Interviewer: The target is a putative restriction endonuclease from an unclassified Mucilaginibacter, and its sequence is: MRPIEVILGNQNSFQPDIVYVAEERRDIIRDYVYGAPDIVVEVLWEKNAYYDLRPKKDTYEKYGVKEYIIIDPIAQNADLYVLRDGAYYLHQKAQKSETLKSMILPGFATELEKVFK
The binder under study is a 67-residue minibinder, and its starting sequence is: VVKAGPYPYIYANVRDDPEYRRIIRPLVREFVRVDLKDVEDPEEAEFAVEEVVEEVLERRRERERDR

Backbone model:
């Protein structure tokens, strides 16, 4: 099975590590995801991942991805950006000792000690 | 409606790397767990969560290494 691609407009294609789409928006899921998922998770895995963060963040913000989660295995932290009135705000910068909590999925609470070694 | 099938709304692009998989698995699990929280029996819910997590992680690997 090939990676799931997210298509945002005519010129943007991404392969986020995790894609979540709410049930009522399932029509955007076809052979690819055509439109903004509700939540995108990116794990910083490649050497150059940090340089790609700003363009990705700007694009996800522009197209309406409601939550953008950045997992940094080296720093052992996670950033949660939440979209409000068309702009991202850093809602949580969670360290390994903390629990990452989604705003739009009630009950979503990931202990980062379980995510990082 | 949310329970219509094994999680058409959660996708993971999983790298074939054990350390990466160790990181992404608990994240996928939490998305799945929240989606399945309406299951009343805790033991049944835990089995269902584990089954779905494997399905989400395995979707990427149904094709052989030539892909």
């Amino acid at each position: 099975m090939r990676p799931i691609e997210v298509i945002l407009g005519n010129q943007n294609s991404f392969q986020p590590d995790i894609v979540y789409v709410a049930e009522e928006r399932r029509d955007i899921i076809r052979d690819y995801v055509y439109g903004a998922p509700d939540i995108v998770v990116e794990v910083l895995w490649e050497k150059n991942a940090y340089y790609d963060l700003r363009p990705k963040k700007d694009t996800y913000e522009k197209y309406g991805v409601k939550e953008y989660i950045i997992i940094d295995p080296i720093a052992q932290n996670a950033d949660l950006y939440v979209l409000r009135d068309g702009a991202y705000y850093l809602h949580q910068k969670a360290q390994k000792s903390e629990t990452l909590k989604s705003m739009i999925l009630p009950g979503f609470a990931t202990e980062l000690e379980k995510v990082f070694k | 409606v949310v329970k219509a099938g094994p999680y058409p709304y959660i996708y993971a692009n999983v790298r074939d790397d054990p350390e990466y998989r160790r990181i992404i698995r608990p994240l996928v699990r939490e998305f799945v767990r929240v989606d399945l929280k309406d299951v009343e029996d805790p033991e049944e819910a835990e089995f269902a969560v584990e089954e779905v997590v494997e399905e989400v992680l395995e979707r990427r690997r149904e094709r052989e290494r030539d892909r």
Every structure and every outcome discussed here is computed, and no experiment stands behind any of them. The first substitution is Y9I, in the binder's first strand. How does it compare with the template?

Designer: It is predicted to be tolerated, with no real change, so the template stays. Y9 pairs backbone to backbone with the target's V21, and its side chain hydrogen-bonds to E23 and R26. I9 keeps the backbone pairing and rests against Y20 and E23, but it cannot form those side-chain hydrogen bonds. The retained pairing and new greasy contact may offset that loss.

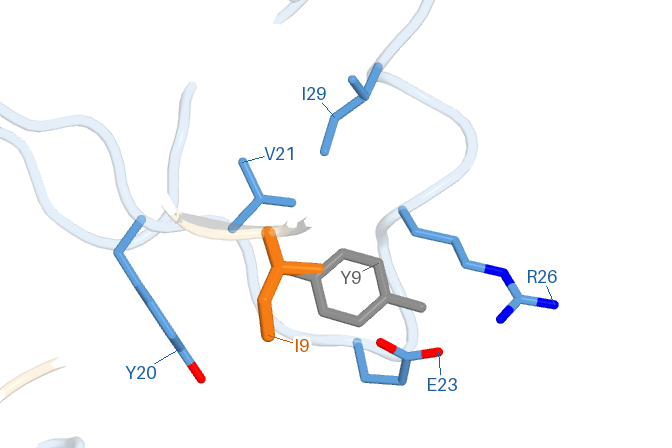
Close-up of Y9I, with the old side chain gray, the new one orange and the target's Y20, V21, E23, R26 and I29 blue. The close-ups each come from a single predicted structure, whose polar contacts are dashed; the text counts only contacts that most of the models share.

Interviewer: Next is F31K, on the binder's first helix. What happens there?

Designer: It is predicted to be severely damaging, and the template stays. F31 sits among the target's I18, Y20, I39, V41, L105 and F108, a largely greasy pocket. With K31, the prediction no longer settles on a dependable placement, so there are no new contacts to read. The likely reason is that a charged side chain is poorly suited to surroundings that favor an oily, aromatic one.

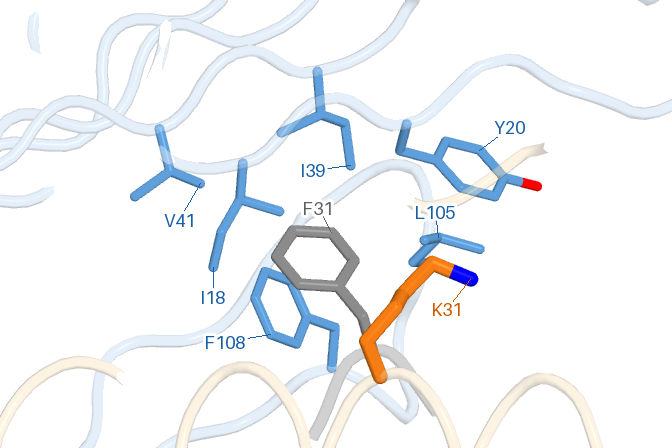
Close-up of F31K, showing the target's I18, Y20, I39, V41, L105 and F108.

Interviewer: One residue earlier on the same helix, the mutant carries E30S. Does that matter?

Designer: Hardly; it is about level by the score, and the template is kept. E30 lies against the target's F108 and A109, and its side chain hydrogen-bonds to the backbone of A109. S30 keeps that bond, adds one to T110 and still touches F108. Nearby, R33 loses its bond to the backbone of G107. Serine is shorter but still polar, which may be why the swap costs little.

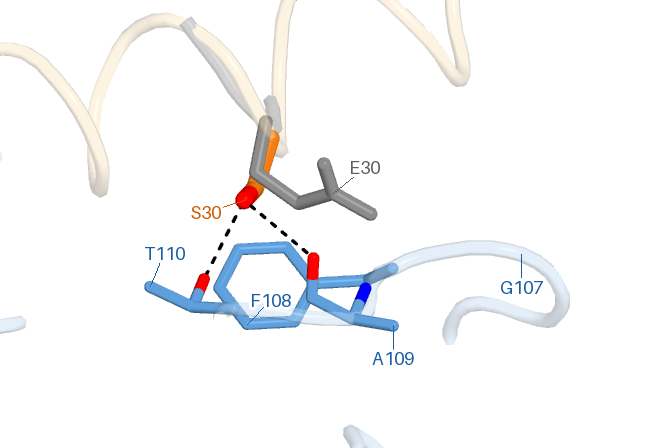
Close-up of E30S, showing the target's G107, F108, A109 and T110.

Interviewer: And I23V, also on the first helix?

Designer: Predicted affinity stays where it was, and so does the template. I23 leans on the target's P73. V23 makes only faint contact with V43, W45, I71 and V115, and the binder's D17 loses its contact with W45. Valine is slightly smaller but equally greasy, so the change in character is probably too small to register.

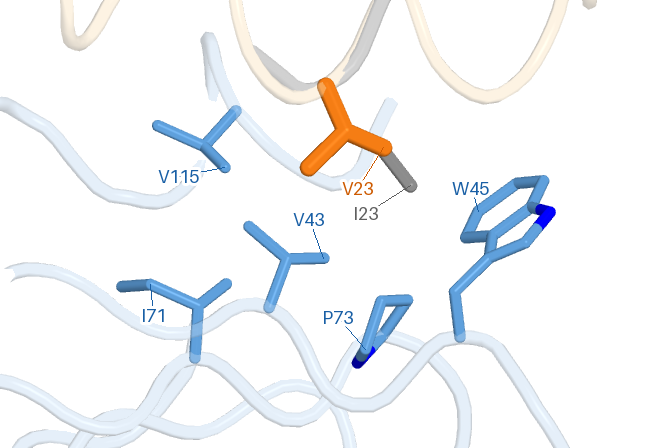
Close-up of I23V, showing the target's V43, W45, I71, P73 and V115.

Interviewer: Position 30 comes up again, this time as E30G. How does glycine do?

Designer: It is predicted to destabilize the complex, so the template remains. The contacts of E30 with F108 and the backbone of A109 give way to a faint brush with F108 and T110. R33 again loses its bond to G107. Glycine has no side chain to offer and tends to loosen a helix, which plausibly explains the drop.

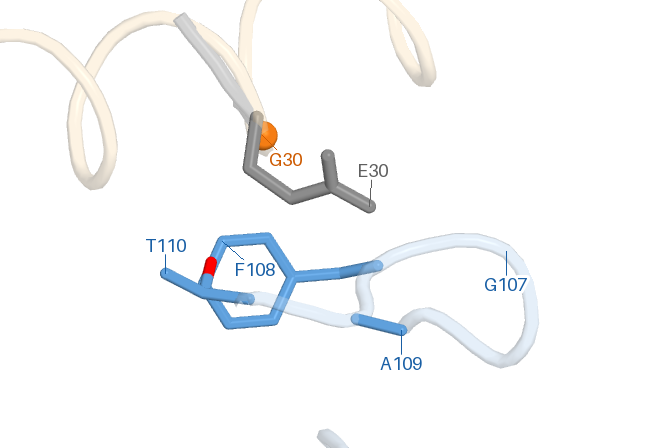
Close-up of E30G, showing the target's G107, F108, A109 and T110.

Interviewer: Further along the helix is V34R. What does the longer, charged side chain do?

Designer: It is predicted to be tolerated, without gain, and the template is unchanged. V34 touches the target's F108. R34 keeps that contact, reaches L105 as well and hydrogen-bonds to the backbone of P106. Arginine's long chain can probably lie along a greasy surface while its charged end finds a polar partner, yet the extra contacts bring no predicted benefit.

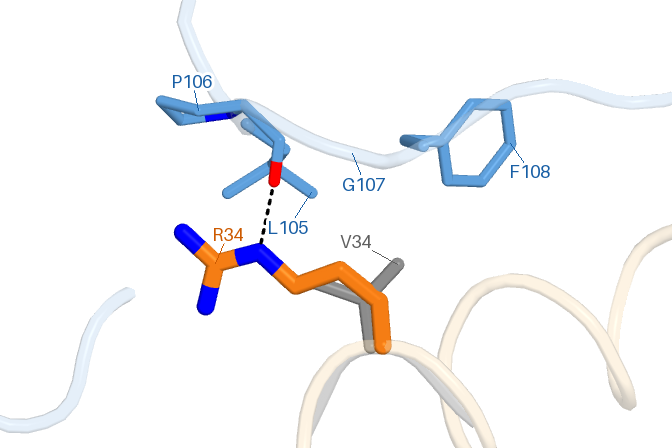
Close-up of V34R, showing the target's L105, P106, G107 and F108.

Interviewer: R59Y moves to a loop near the binder's far end. Is there an effect?

Designer: None worth the name; the mutant matches the template, which stays. R59 has no lasting contact with the target, and Y59 only grazes the target's M1. With so little interface at stake, a neutral result is unsurprising.

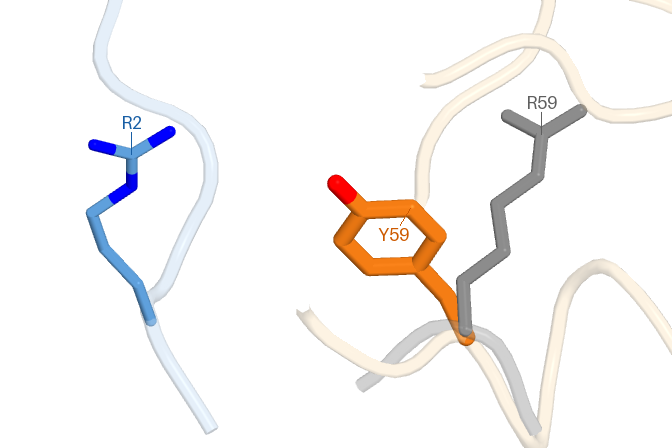
Close-up of R59Y, showing the target's R2.

Interviewer: What about its neighbor, R60K?

Designer: Again the substitution is predicted to be neutral, and the template carries on. R60 lightly touches the target's M1 and P3, while K60 touches only M1. Both side chains are long and positively charged, so little is really altered.

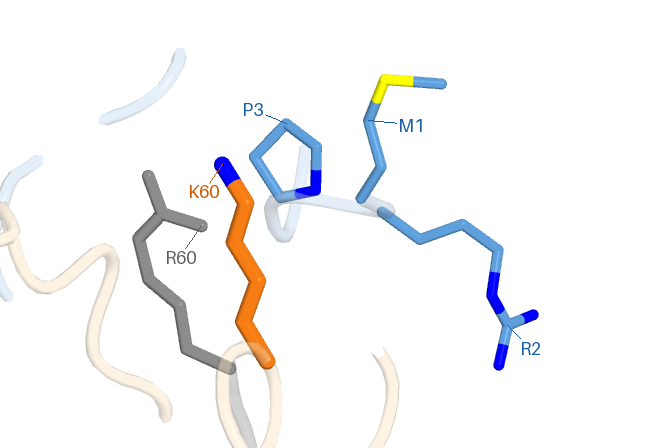
Close-up of R60K, showing the target's M1, R2 and P3.

Interviewer: R63M, in the same loop, replaces a charge with a greasy side chain. Does the prediction respond?

Designer: No, it comes out even, and the template holds. R63 makes no steady contact; M63 settles against the target's M1. That is a plausible greasy pairing, but evidently too peripheral to shift the prediction.

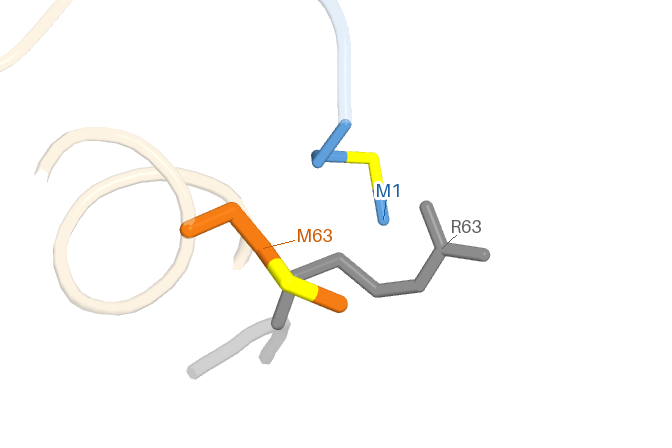
Close-up of R63M, showing the target's M1.

Interviewer: Back in the first strand, the mutant has Y11L. How does it fare?

Designer: It is predicted to bind better, and L11 joins the template. Y11 rests on the target's I4 and I29 and pairs backbone to backbone with V19. L11 does exactly the same, so the listed contacts do not explain the gain. One inference is that leucine, lacking tyrosine's polar hydroxyl, suits these greasy neighbors better.

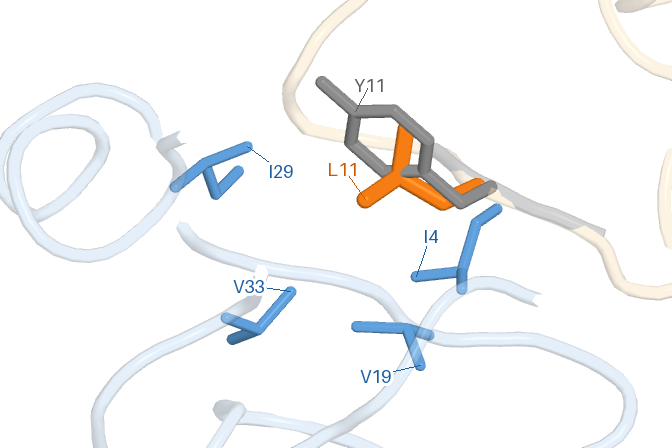
Close-up of Y11L, showing the target's I4, V19, I29 and V33.

Interviewer: With L11 in place, E30G is tried once more. Does the new template change the answer?

Designer: It does not: the mutant is inferior by the score, and the L11 template stays. G30 again has only faint contact with F108 and T110, in place of E30's packing and its bond to the backbone of A109. This time the binder's N13 also loses its bonds to the backbones of I4 and P16. The missing side chain and looser helix remain the likeliest cause.

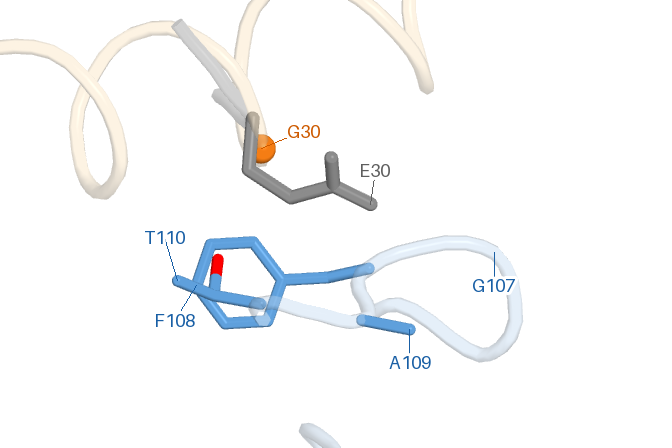
Close-up of E30G on the L11 template, showing the target's G107, F108, A109 and T110.

Interviewer: P8S sits at the start of the first strand. What does serine do there?

Designer: Predicted affinity rises, so the template now carries both L11 and S8. P8 touches the target's I29, whereas S8 touches Y20. Around it, the binder's Y7 gains a backbone pairing with E23, V1 moves onto I29, and L11 shifts from I29 to V19. Proline's ring restrains the backbone, so its removal may let this stretch settle more closely along the target.

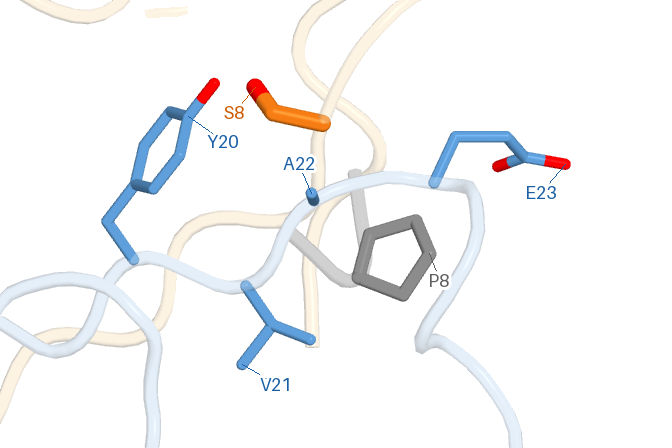
Close-up of P8S, with the old binder laid onto the new pose and the target's Y20, V21, A22 and E23 shown.

Interviewer: Y9I returns on this template. Is the result the same as before?

Designer: Not this time; it is predicted to be damaging, and the template stays. Here Y9 hydrogen-bonds to E23 and packs against E23, R26 and I29. I9 keeps the backbone pairing with V21 and the contacts with R26 and I29, but loses E23 altogether. V1 also comes away from I29. Isoleucine has no polar group for E23, which may cost more in this setting than it did in the original one.

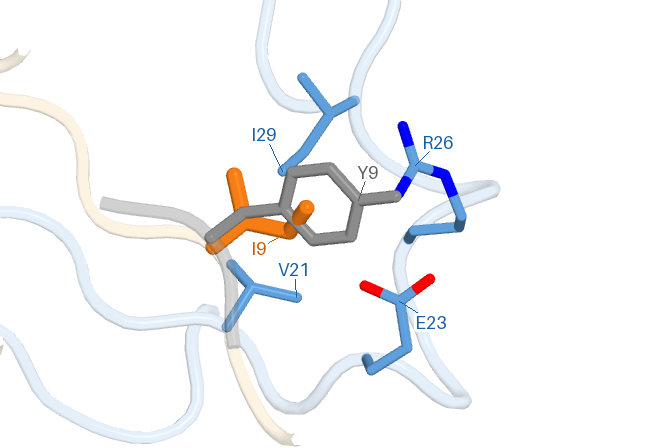
Close-up of Y9I on the L11/S8 template, showing the target's V21, E23, R26 and I29.

Interviewer: D66S lies almost at the end of the chain. Any consequence?

Designer: It is predicted to make no difference, and the template is retained. Neither D66 nor S66 has a steady contact with the target, so the swap from charged to merely polar has nothing nearby to act on.

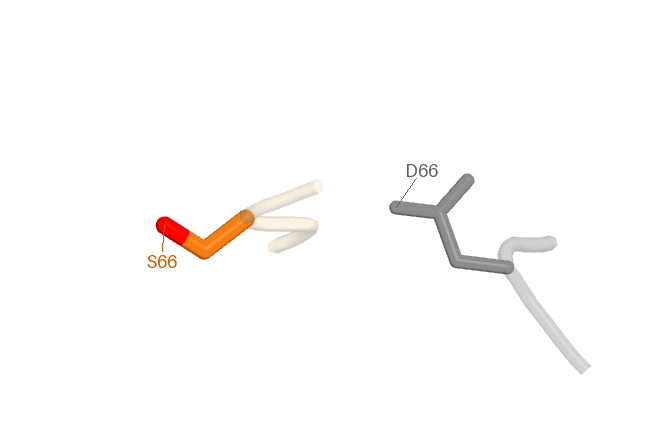
Close-up of D66S, with the old binder laid onto the new pose and no target residue near enough to be drawn.

Interviewer: Position 30 again, now as E30A. Where does alanine land?

Designer: Level with the template, which therefore stays. A30 still touches F108 but gives up the bond to the backbone of A109, and R33 loses its bond to G107. So those two bonds do not seem decisive by themselves. Unlike glycine, alanine is comfortable in a helix, which fits the different outcomes.

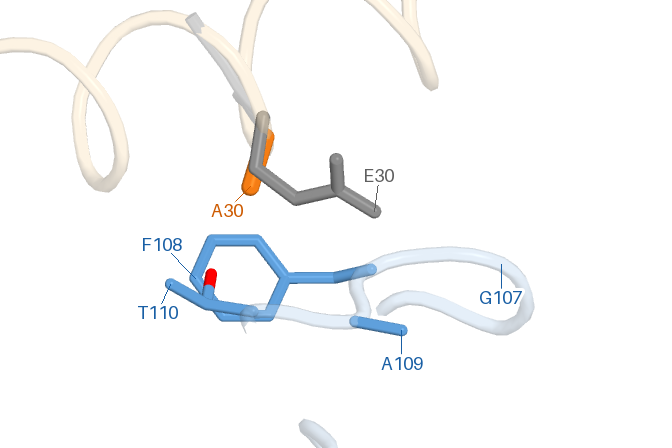
Close-up of E30A, showing the target's G107, F108, A109 and T110.

Interviewer: D38K reverses a charge in the loop after the first helix. What follows?

Designer: The mutant is far worse by the score, and the template stands. Yet neither D38 nor K38 steadily touches the target. The only listed loss is R15's packing on the target's E46, which hardly accounts for so large a fall. The contacts leave this one unexplained.

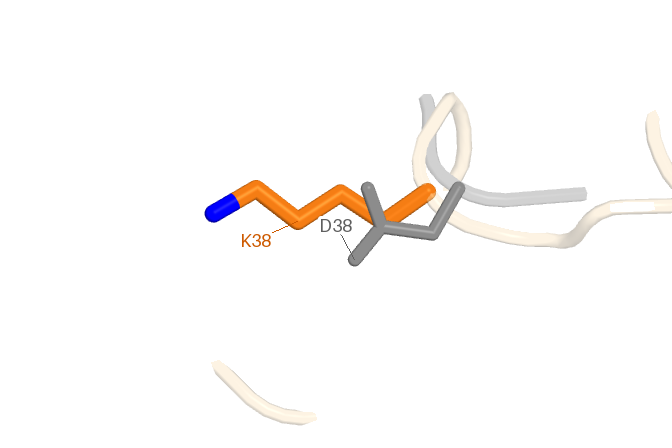
Close-up of D38K, with no target residue near enough to be drawn.

Interviewer: P6N falls just before the first strand. Does it help or hurt?

Designer: It hurts: the mutant is predicted to bind worse, and the template remains. P6 only brushes the target's E23, and N6 has no steady contact. The larger change is next door, where Y9 loses both its hydrogen bond to E23 and its packing there, while S8 gains a bond to Y20. Asparagine is more flexible than proline, so this stretch may be held less well.

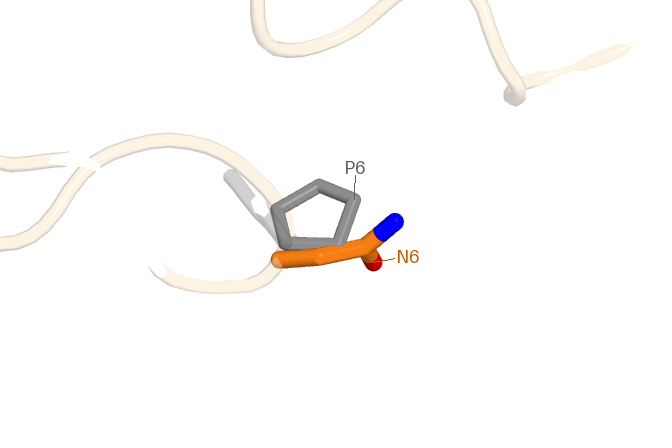
Close-up of P6N, with no target residue near enough to be drawn.

Interviewer: S8M revisits position 8 with a large, greasy side chain. How does that compare with serine?

Designer: It is predicted to be strongly destabilizing, so S8 stays in the template. M8 still touches Y20 and even adds L105, so the contacts alone would not foretell the fall. Methionine's bulk, where serine is small, is the likeliest culprit.

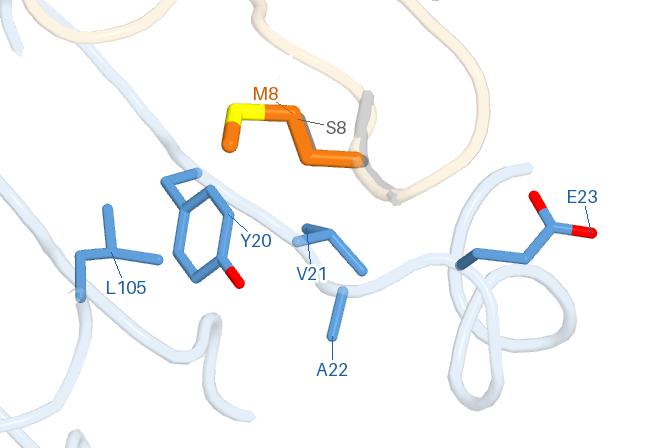
Close-up of S8M, showing the target's Y20, V21, A22, E23 and L105.

Interviewer: And K3E, near the binder's start?

Designer: This substitution is predicted to be damaging, and the template is kept. K3 forms a salt bridge with the target's E23. E3 has no steady contact, and the neighboring gains seen with S8 disappear: V1 on I29, Y7's pairing with E23 and L11 on V19. Two negative charges repel, which plausibly pushes this end away.

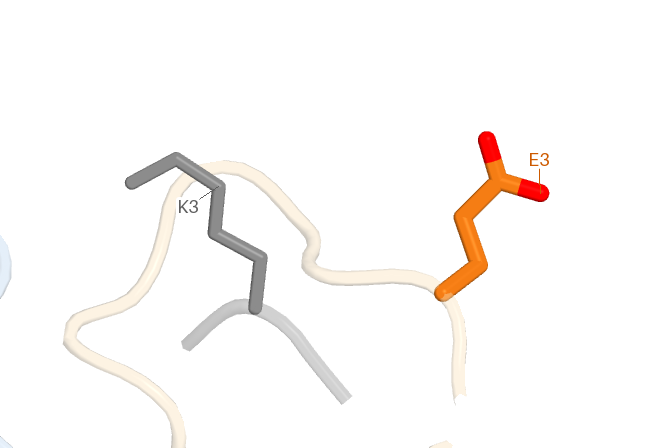
Close-up of K3E, with the old binder laid onto the new pose and no target residue near enough to be drawn.

Interviewer: Which design finishes as the overall best?

Designer: The Y11L/P8S mutant, predicted to be far superior to the starting design. Its sequence is: VVKAGPYSYILANVRDDPEYRRIIRPLVREFVRVDLKDVEDPEEAEFAVEEVVEEVLERRRERERDR

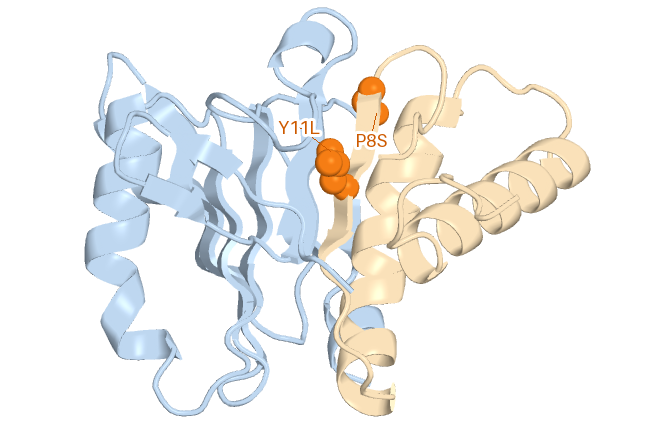
The whole final complex, with the target pale blue, the binder pale orange and the side chains that differ from the start, L11 and S8, as orange spheres.

Interviewer: What, then, does this target want from a binder?

Designer: The predictions favor a first strand that pairs with the target's D17, V19 and V21, and a helix that sets a greasy face against it. On the helix, position 31 needs a large oily side chain such as phenylalanine; lysine is to be avoided. Position 23 accepts isoleucine or valine, and position 34 valine or arginine. Position 30 accepts glutamate, serine or alanine, but not glycine.

In the strand, leucine is favored over tyrosine at position 11, and small serine over proline or bulky methionine at position 8. Tyrosine is the safer choice at position 9, although isoleucine costs nothing in the original setting. Ahead of the strand, a positive charge at position 3 suits the target's E23, and proline is favored over asparagine at position 6.

Lysine at position 38 is best avoided, though the reason is unclear. The single swaps tried at 59, 60, 63 and 66 are neutral, so that tail appears to matter little. N13, R15 and Y20 also make many of the predicted contacts, but no substitution tests them here, so their importance remains an inference.